The starting design was a 116-residue nanobody that had no confident pose on its target, a bacterial HicB-like antitoxin domain-containing protein. All structures and binding effects described here came from computation, and none was measured.

Target sequence: MGRRSLTVKKIRKTRRFTVVLERDEDGSYVASIPALAGCHTQGRSVDQAMRRIREAAELWLEVHRERRGGSLPTFDLVGVQQLDLPA

Starting nanobody: EVQLVESGGGLVQAGGSLRLFCAASGFTLIDGLTAWLRQAPGKRREWVALIFSDGSTNYADSVKDRFTISRDNAKNTVSLQMNSLKPEDTAIYFCARSLGGGRVLWGQGTQVTVSS

Predicted complex (target, then binder):
């Protein structure tokens, strides 16, 4: 009934996160994940930035899970807009 | 038998500086992402600084331009130089290393107290 014949890590649900890629003044690519506060990184190419944001997000999520039981709000991407504002 | 051990914490006056060290044994830090995080009393743990395998770095906005993360590959250590310290920087500081597959190795933490 409650018997387990294998020692297997629990399978985690796949969660979708929006990554925003931007190019900064020095030509570096900055990747960030809005749903994960402070989760951002940079790379010399899009590919490098994407690899690094995946690694940073994995660490961020593991820290969050250990601290709070892993609950996160879920958002569906609807769109991304740019605004021109006086600054 | 893998370990992370933090050191260098202590009491410091506001405006002062402190350097924290994270030493790894049983694995090499250059092979992955290492992070400094902190937890103040009554607050949630937050990450502070990241250093990637290629040496590039990332900082939380609250510490940018005041803190510097670096790695010494020969000594297998990561350090956090903390300048212009403020009372709100008071926290237990933790070193963490991603092991892949969603696993994270944590150190025991080192206390930093910034007095006004």
């Amino acid at each position: 009934m409650g018997r387990r014949s294998l020692t297997v890590k629990k399978i985690r649900k796949t969660r979708r996160f929006t990554v925003v890629l931007e190019r900064d003044e020095d030509g570096s690519y900055v990747a960030s994940i809005p749903a994960l506060a402070g989760c951002h990184t940079q790379g010399r190419s899009v590919d490098q930035a994407m690899r690094r944001i995946r690694e940073a997000a994995e660490l961020w999520l593991e820290v969050h899970r250990e601290r709070r039981g892993g609950s996160l709000p879920t958002f569906d991407l609807v769109g991304v807009q740019q605004l021109d504002l006086p600054a | 038998e893998v370990q992370l051990v933090e050191s260098g914490g202590g009491l410091v006056q506001a405006g002062g500086s402190l350097r924290l060290f994270c030493a790894a044994s049983g694995f090499t830090l250059i092979d992955g992402l290492t992070a400094w995080l902190r937890q103040a009393p009554g607050k949630r743990r937050e990450w502070v600084a990241l250093i990637f395998s290629d040496g590039s770095t990332n900082y939380a906005d609250s510490v940018k331009d005041r803190f510097t993360i670096s790695r010494d590959n020969a000594k297998n250590t990561v350090s956090l130089q903390m300048n212009s310290l403020k009372p709100e920087d008071t926290a237990i500081y933790f070193c963490a290393r991603s092991l892949g597959g969603g696993r994270v190795l944590w150190g025991q933490g080192t206390q930093v107290t910034v007095s006004s």

Residues are numbered sequentially along each chain, not by an antibody scheme. Each variant was compared with the parent sequence, the best design up to that point.

## Variant 1: Phe52Tyr

Phe52Tyr added a hydroxyl to a ring in the nanobody's CDR2, which had no reliable contacts. The variant scored below the parent sequence. It too lacked a settled pose, so contacts could not explain the difference.

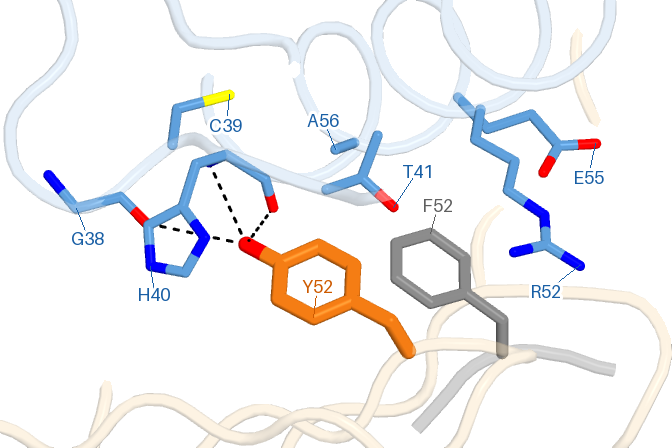
Phe52Tyr is shown with target Thr41, Arg52 and Glu55, with the old side chain gray, the new one orange and target residues blue. Each close-up shows one of several predicted models, with close polar atoms joined by dashes; the description keeps to bonds found in a majority of the models.

## Variant 2: CDR1 and CDR3

Leu33Ser in CDR1 came with Arg103Tyr and Val104Asp in CDR3, all at positions without established partners. Together they were predicted to destabilize the complex. The pose stayed uncertain and the cause unclear.

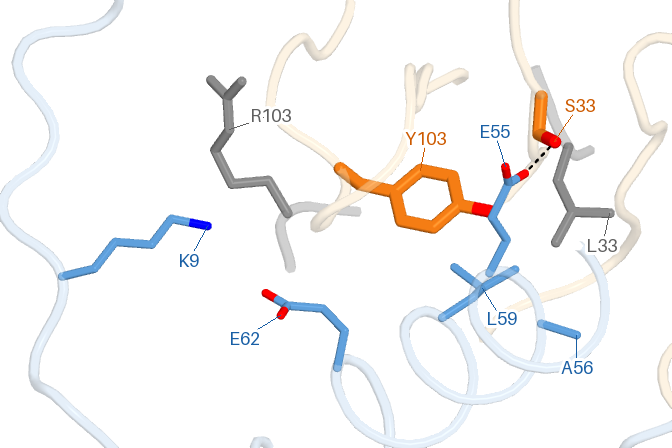
Leu33Ser and Arg103Tyr are shown with target Glu55, Leu59 and Glu62.

## Variant 3: CDR2 and CDR3

Ser56Gly and Asn58Ser shortened two CDR2 residues, and Gly102Asp added an acid to CDR3, still in the unplaced starting design. This variant scored above it and became the parent sequence. A pose emerged in which Gly56 grazed target Arg52, Ser58 hydrogen-bonded to the backbone of target His40, and Asp102 packed against target Arg12 in a salt bridge. The polar links may have anchored both loops, though no substitution could be credited alone.

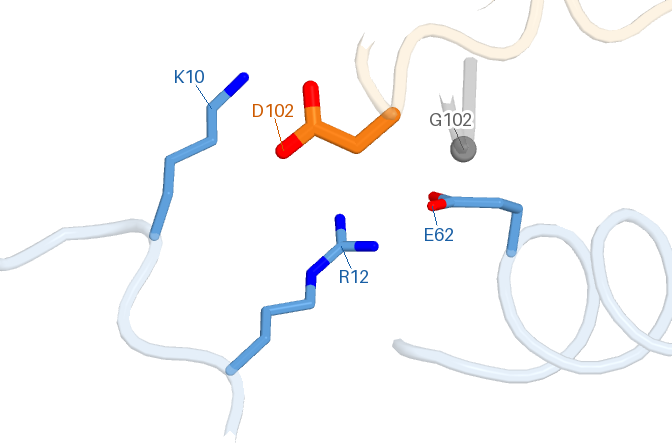
Gly102Asp is shown with target Lys10, Arg12 and Glu62.

## Variant 4: Gly56Glu

Gly56Glu placed an acid where the CDR2 glycine had brushed target Arg52. It was predicted to destabilize the complex greatly, and the pose became unreliable. Despite the nearby positive charge, the position probably lacked room for glutamate or needed glycine's backbone flexibility.

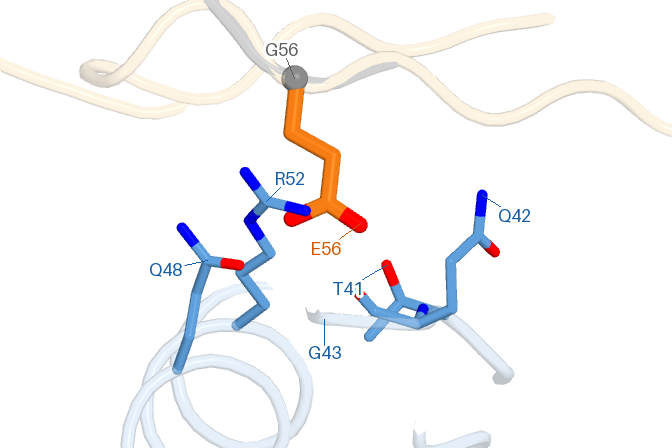
Gly56Glu, laid onto the earlier pose, is shown with target Gln42, Gln48 and Arg52.

## Variant 5: Around CDR2

Leu50Pro, Ser58Ala and Tyr59Phe replaced, respectively, a light contact with target Ala56, a hydrogen bond to target His40 and a light contact with that histidine. The result scored below the parent sequence, with no dependable pose. Alanine's lack of a hydroxyl, or backbone strain from proline, could have been responsible.

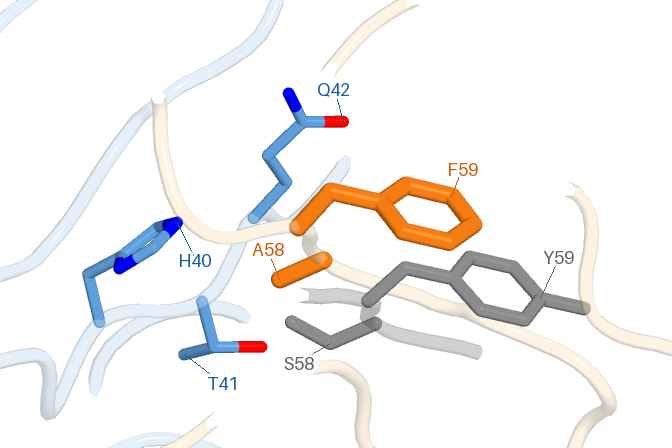
Ser58Ala and Tyr59Phe are shown with target His40, Thr41 and Gln42.

## Variant 6: CDR1 and CDR2

Leu33His, Phe52Gly and Ser58Leu were combined. Leu33 had lain against target Glu55 and Leu59, with a backbone hydrogen bond to the former. Phe52 had covered target Thr41, Arg52 and Glu55, and Ser58 had bonded to target His40. A large destabilization was predicted. The nanobody lost its placement, plausibly because packing and hydrogen bonding were disturbed together.

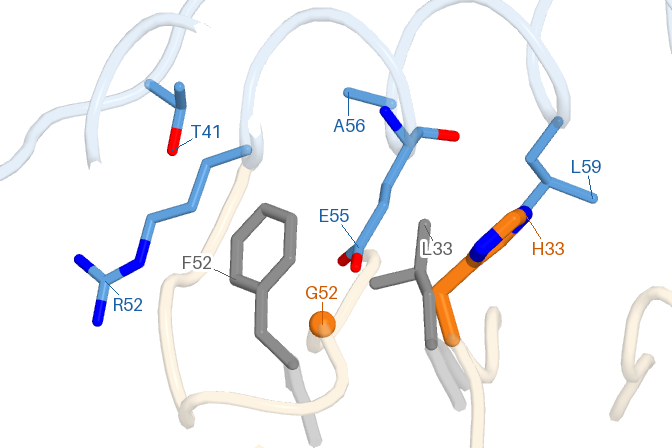
Leu33His and Phe52Gly are shown with target Arg52, Glu55 and Leu59.

## Variant 7: CDR2 and CDR3

Phe52Val shrank the side chain on target Thr41, Arg52 and Glu55, Leu99Met changed a residue without a steady partner, and Asp102Gly removed the salt bridge to target Arg12. The variant scored level with the parent sequence, which was retained. Val52 still packed on target Arg52 and Glu55, Met99 remained unengaged and Gly102 skimmed target Glu62. Nanobody Ser53 gained hydrogen bonds to target Glu55, and framework Trp47 reached target Val63, perhaps offsetting the lost bridge.

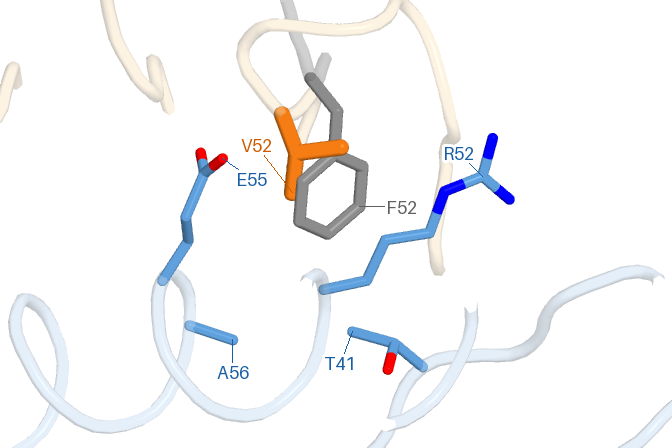
Phe52Val is shown with target Thr41, Arg52 and Glu55.

## Variant 8: Three aromatics

Asp54Phe, Arg97Tyr and Asp102Tyr exchanged charges for rings. Asp54 had formed a hydrogen bond with target Gln48 and a salt bridge with target Arg52, Arg97 had grazed target Leu59, and Asp102 had paired with target Arg12. The trio scored below the parent sequence and gave no clear pose. Giving up two salt bridges was a likely cost.

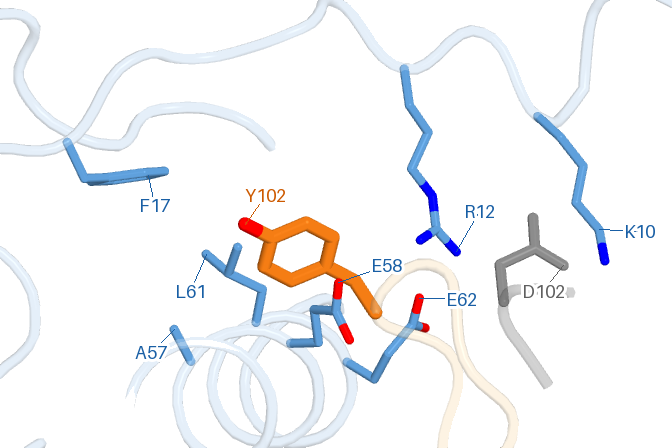
Asp102Tyr, laid onto the earlier pose, is shown with target Lys10, Arg12 and Glu62.

## Variant 9: Phe52Gly

Phe52Gly alone removed the ring lying on target Thr41, Arg52 and Glu55. The complex was predicted to be much less stable, and its pose was undefined. This patch apparently needed a side chain to cover it, and the loss could account for much of variant 6's result.

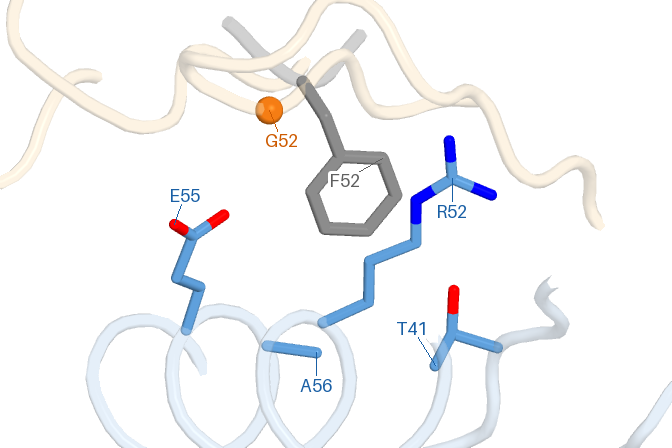
Phe52Gly is shown with target Thr41, Arg52, Glu55 and Ala56.

## Variant 10: CDR2 and CDR3

Phe52Val and Gly56Asp altered two residues facing target Arg52, while Val104His replaced one packed on target Leu59 and Glu62. This combination scored far below the parent sequence and had no reliable placement. Since Val52 had been tolerated in variant 7, suspicion fell on the other two, particularly another acid at position 56.

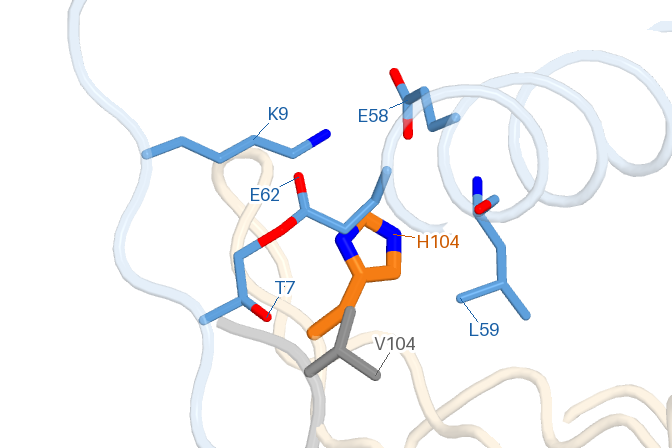
Val104His is shown with target Glu58, Leu59 and Glu62.

## Variant 11: All three loops

Ala35Asp put a charge where alanine had grazed target Leu59, Phe52Trp enlarged the ring on target Thr41, Arg52 and Glu55, and Asp102Asn neutralized the partner of target Arg12. They were predicted to destabilize the complex severely. No firm pose remained. An acid beside leucine, crowding and a lost salt bridge were all possible causes.

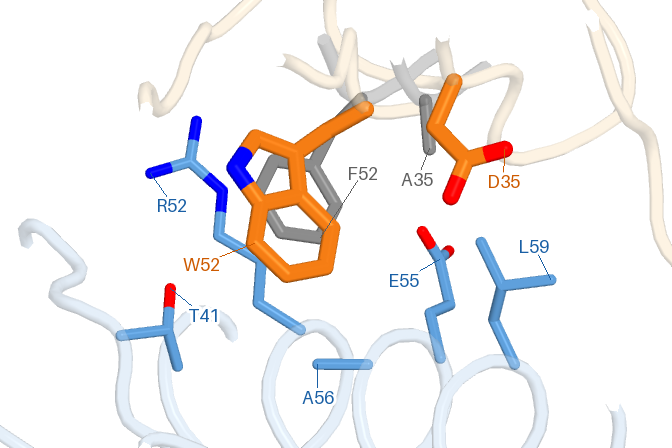
Phe52Trp and Ala35Asp are shown with target Arg52, Glu55 and Leu59.

## Variant 12: Val104Pro

Val104Pro changed the CDR3 residue resting on target Leu59 and Glu62. It was predicted to stabilize the complex greatly and was carried forward. The pose shifted, and Pro104 kept both contacts while adding target Val63 and Glu66. Proline probably stiffened the loop while fitting its ring against the helix.

Elsewhere, nanobody Val2 met target Arg4 and Leu6, and Leu33 reached target Ala56. Ser58 lost its hydrogen bond to target His40, and Asp102 its packing on target Arg12.

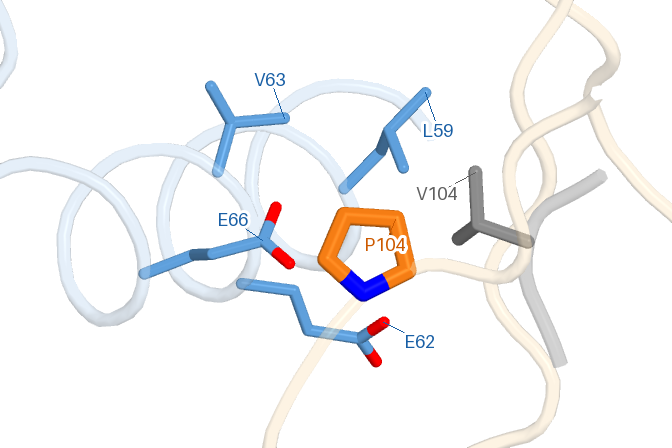
Val104Pro is shown with target Leu59, Glu62, Val63 and Glu66.

## Variant 13: CDR2 and CDR3

Ser58Phe, Ser98Asp and Leu105Lys came next. Ser58 had brushed target His40 and Thr41, Ser98 had packed on target Leu59 and hydrogen-bonded to target Glu62, and Leu105 had rested on target Arg4. The variant scored far below the new parent sequence, without a trustworthy pose. Like-charge repulsion may have contributed, with Asp98 near the target's glutamate and Lys105 near its arginine.

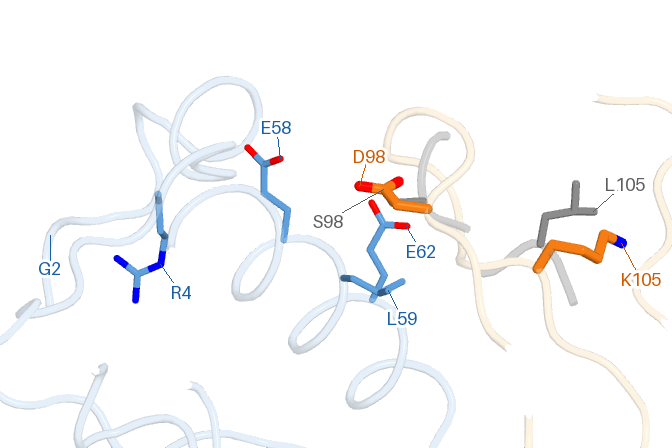
Ser98Asp and Leu105Lys are shown with target Arg4, Leu59 and Glu62.

## Variant 14: CDR2 and CDR3

Phe52Ala trimmed the ring on target Thr41, Arg52 and Glu55, Gly56Gln added bulk beside that arginine, and Leu105Ile reshaped the contact with target Arg4. The prediction was a sharply destabilized complex with no settled pose. This was consistent with too little side chain at position 52 and too much at 56, although neither was isolated here.

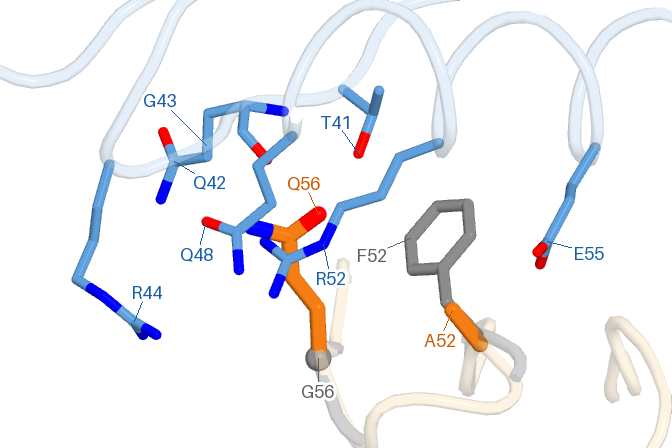
Phe52Ala and Gly56Gln, laid onto the earlier pose, are shown with target Thr41, Arg52 and Glu55.

## Variant 15: CDR1 and CDR2

Ile30Ser, Leu33Pro and Phe52Val were made together. Ile30 had no steady partner, Leu33 lay on target Glu55, Ala56 and Leu59, and Phe52 on target Thr41, Arg52 and Glu55. The variant scored above the parent sequence and replaced it.

Ser30 stayed unengaged, Pro33 kept target Glu55 and Leu59, and Val52 kept target Arg52 and Glu55. Nanobody Leu50 and Asp54 gained packing on target Ala56 and Arg52, respectively, and Ser58 regained its bond to target His40. Val2 lost its contacts, and Asp102 its packing on target Lys10. The smaller side chains may jointly have let CDR2 settle closer.

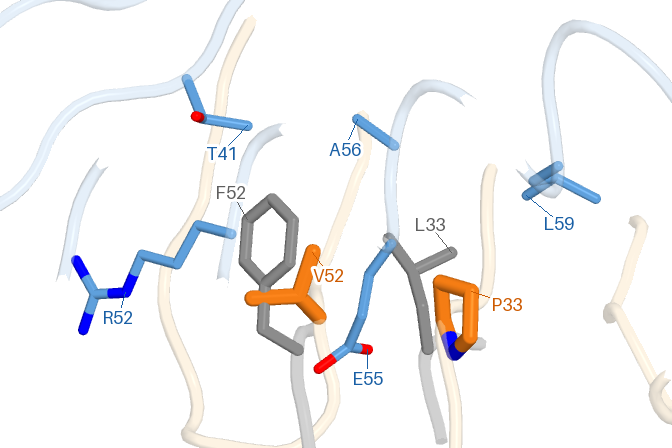
Phe52Val and Leu33Pro are shown with target Arg52, Glu55 and Leu59.

## Variant 16: CDR2 and CDR3

Val52Asn, Ser58Thr and Pro104Ala replaced residues that touched, in turn, target Arg52 and Glu55, target His40, and target Glu62, Val63 and Glu66. They were predicted to destabilize the complex. Asn52 hydrogen-bonded to both of valine's partners and Thr58 preserved serine's contacts, but Ala104 no longer reached target Glu66. Framework Trp47 moved from target Val63 to His64, and Arg45 lost its backbone bond to target Arg67. The new hydrogen bonds seemingly could not repay the looser fit along the helix.

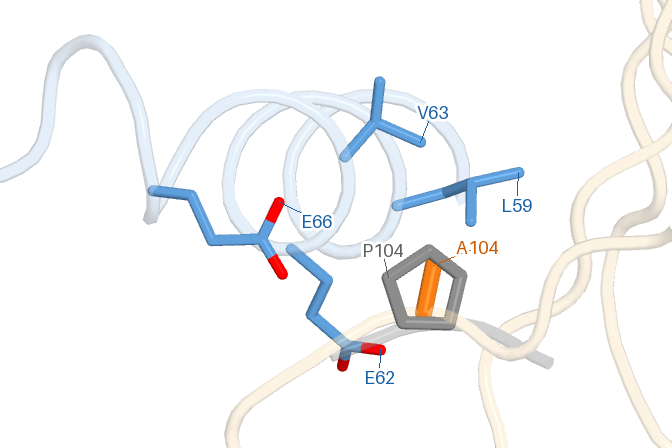
Pro104Ala is shown with target Leu59, Glu62, Val63 and Glu66.

## Variant 17: CDR2 and CDR3

Tyr59Arg, Gly101Ser and Asp102His were combined. Tyr59 had a backbone bond to target His40, Gly101 grazed target Glu62 and Arg65, and Asp102 had a salt bridge to target Arg12 and a backbone bond to target Arg65. The variant scored below the parent sequence. Both backbone bonds survived, Ser101 skimmed target Glu62, and His102 packed on both target arginines. Losing the salt bridge was a plausible cause, though variant 7 had absorbed that loss.

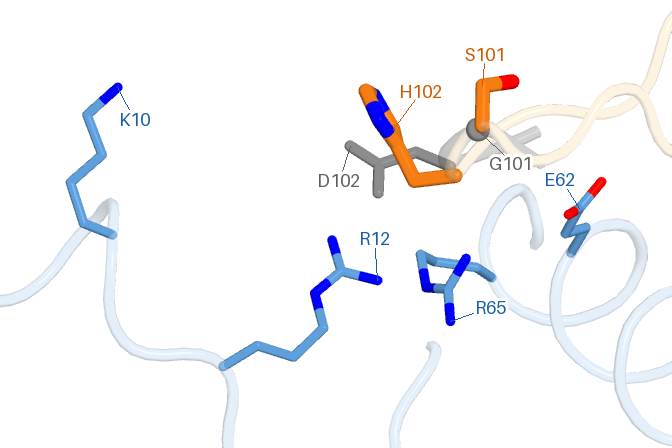
Asp102His and Gly101Ser are shown with target Arg12, Glu62 and Arg65.

## The design and its target

Variant 15 was the best overall, scoring far above the start with a confidently predicted interface. It carried Ile30Ser, Leu33Pro, Phe52Val, Ser56Gly, Asn58Ser, Gly102Asp and Val104Pro.

Final nanobody: EVQLVESGGGLVQAGGSLRLFCAASGFTLSDGPTAWLRQAPGKRREWVALIVSDGGTSYADSVKDRFTISRDNAKNTVSLQMNSLKPEDTAIYFCARSLGGDRPLWGQGTQVTVSS

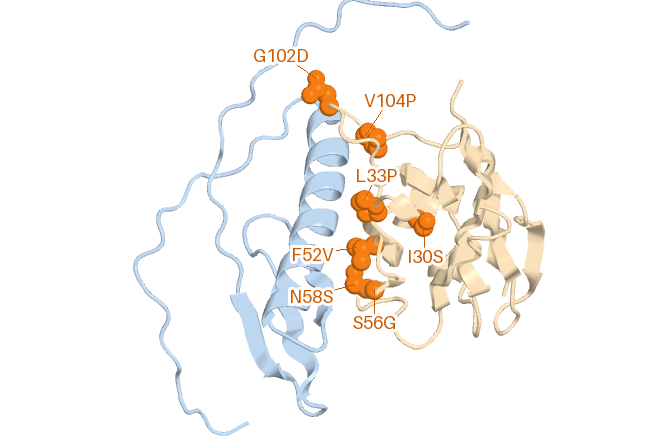
The final complex is shown with the target pale blue, the nanobody pale orange and side chains that differ from the start as orange spheres.

The predictions favored compact, nonpolar side chains along the target helix from Arg52 to Glu66, supplied by nanobody Pro33, Val52 and, most clearly, Pro104. Leu50 and framework Trp47 and Trp106 extended that packing. Small hydroxyl residues suited the polar sites, with Ser53 bonding to target Glu55, Ser98 to target Glu62 and Ser58 to target His40. Backbone bonds from Thr57 and Tyr59 held the target strand at Gln42 and His40, while the acids Asp54 and Asp102 paired with target Arg52 and Arg12.

The predictions argued most directly against emptying nanobody position 52 or replacing Gly56 with glutamate. Combined substitutions also counselled against large rings beyond phenylalanine at 52, other long or acidic side chains at 56, bulk at 58, and acids facing target Leu59 or Glu62.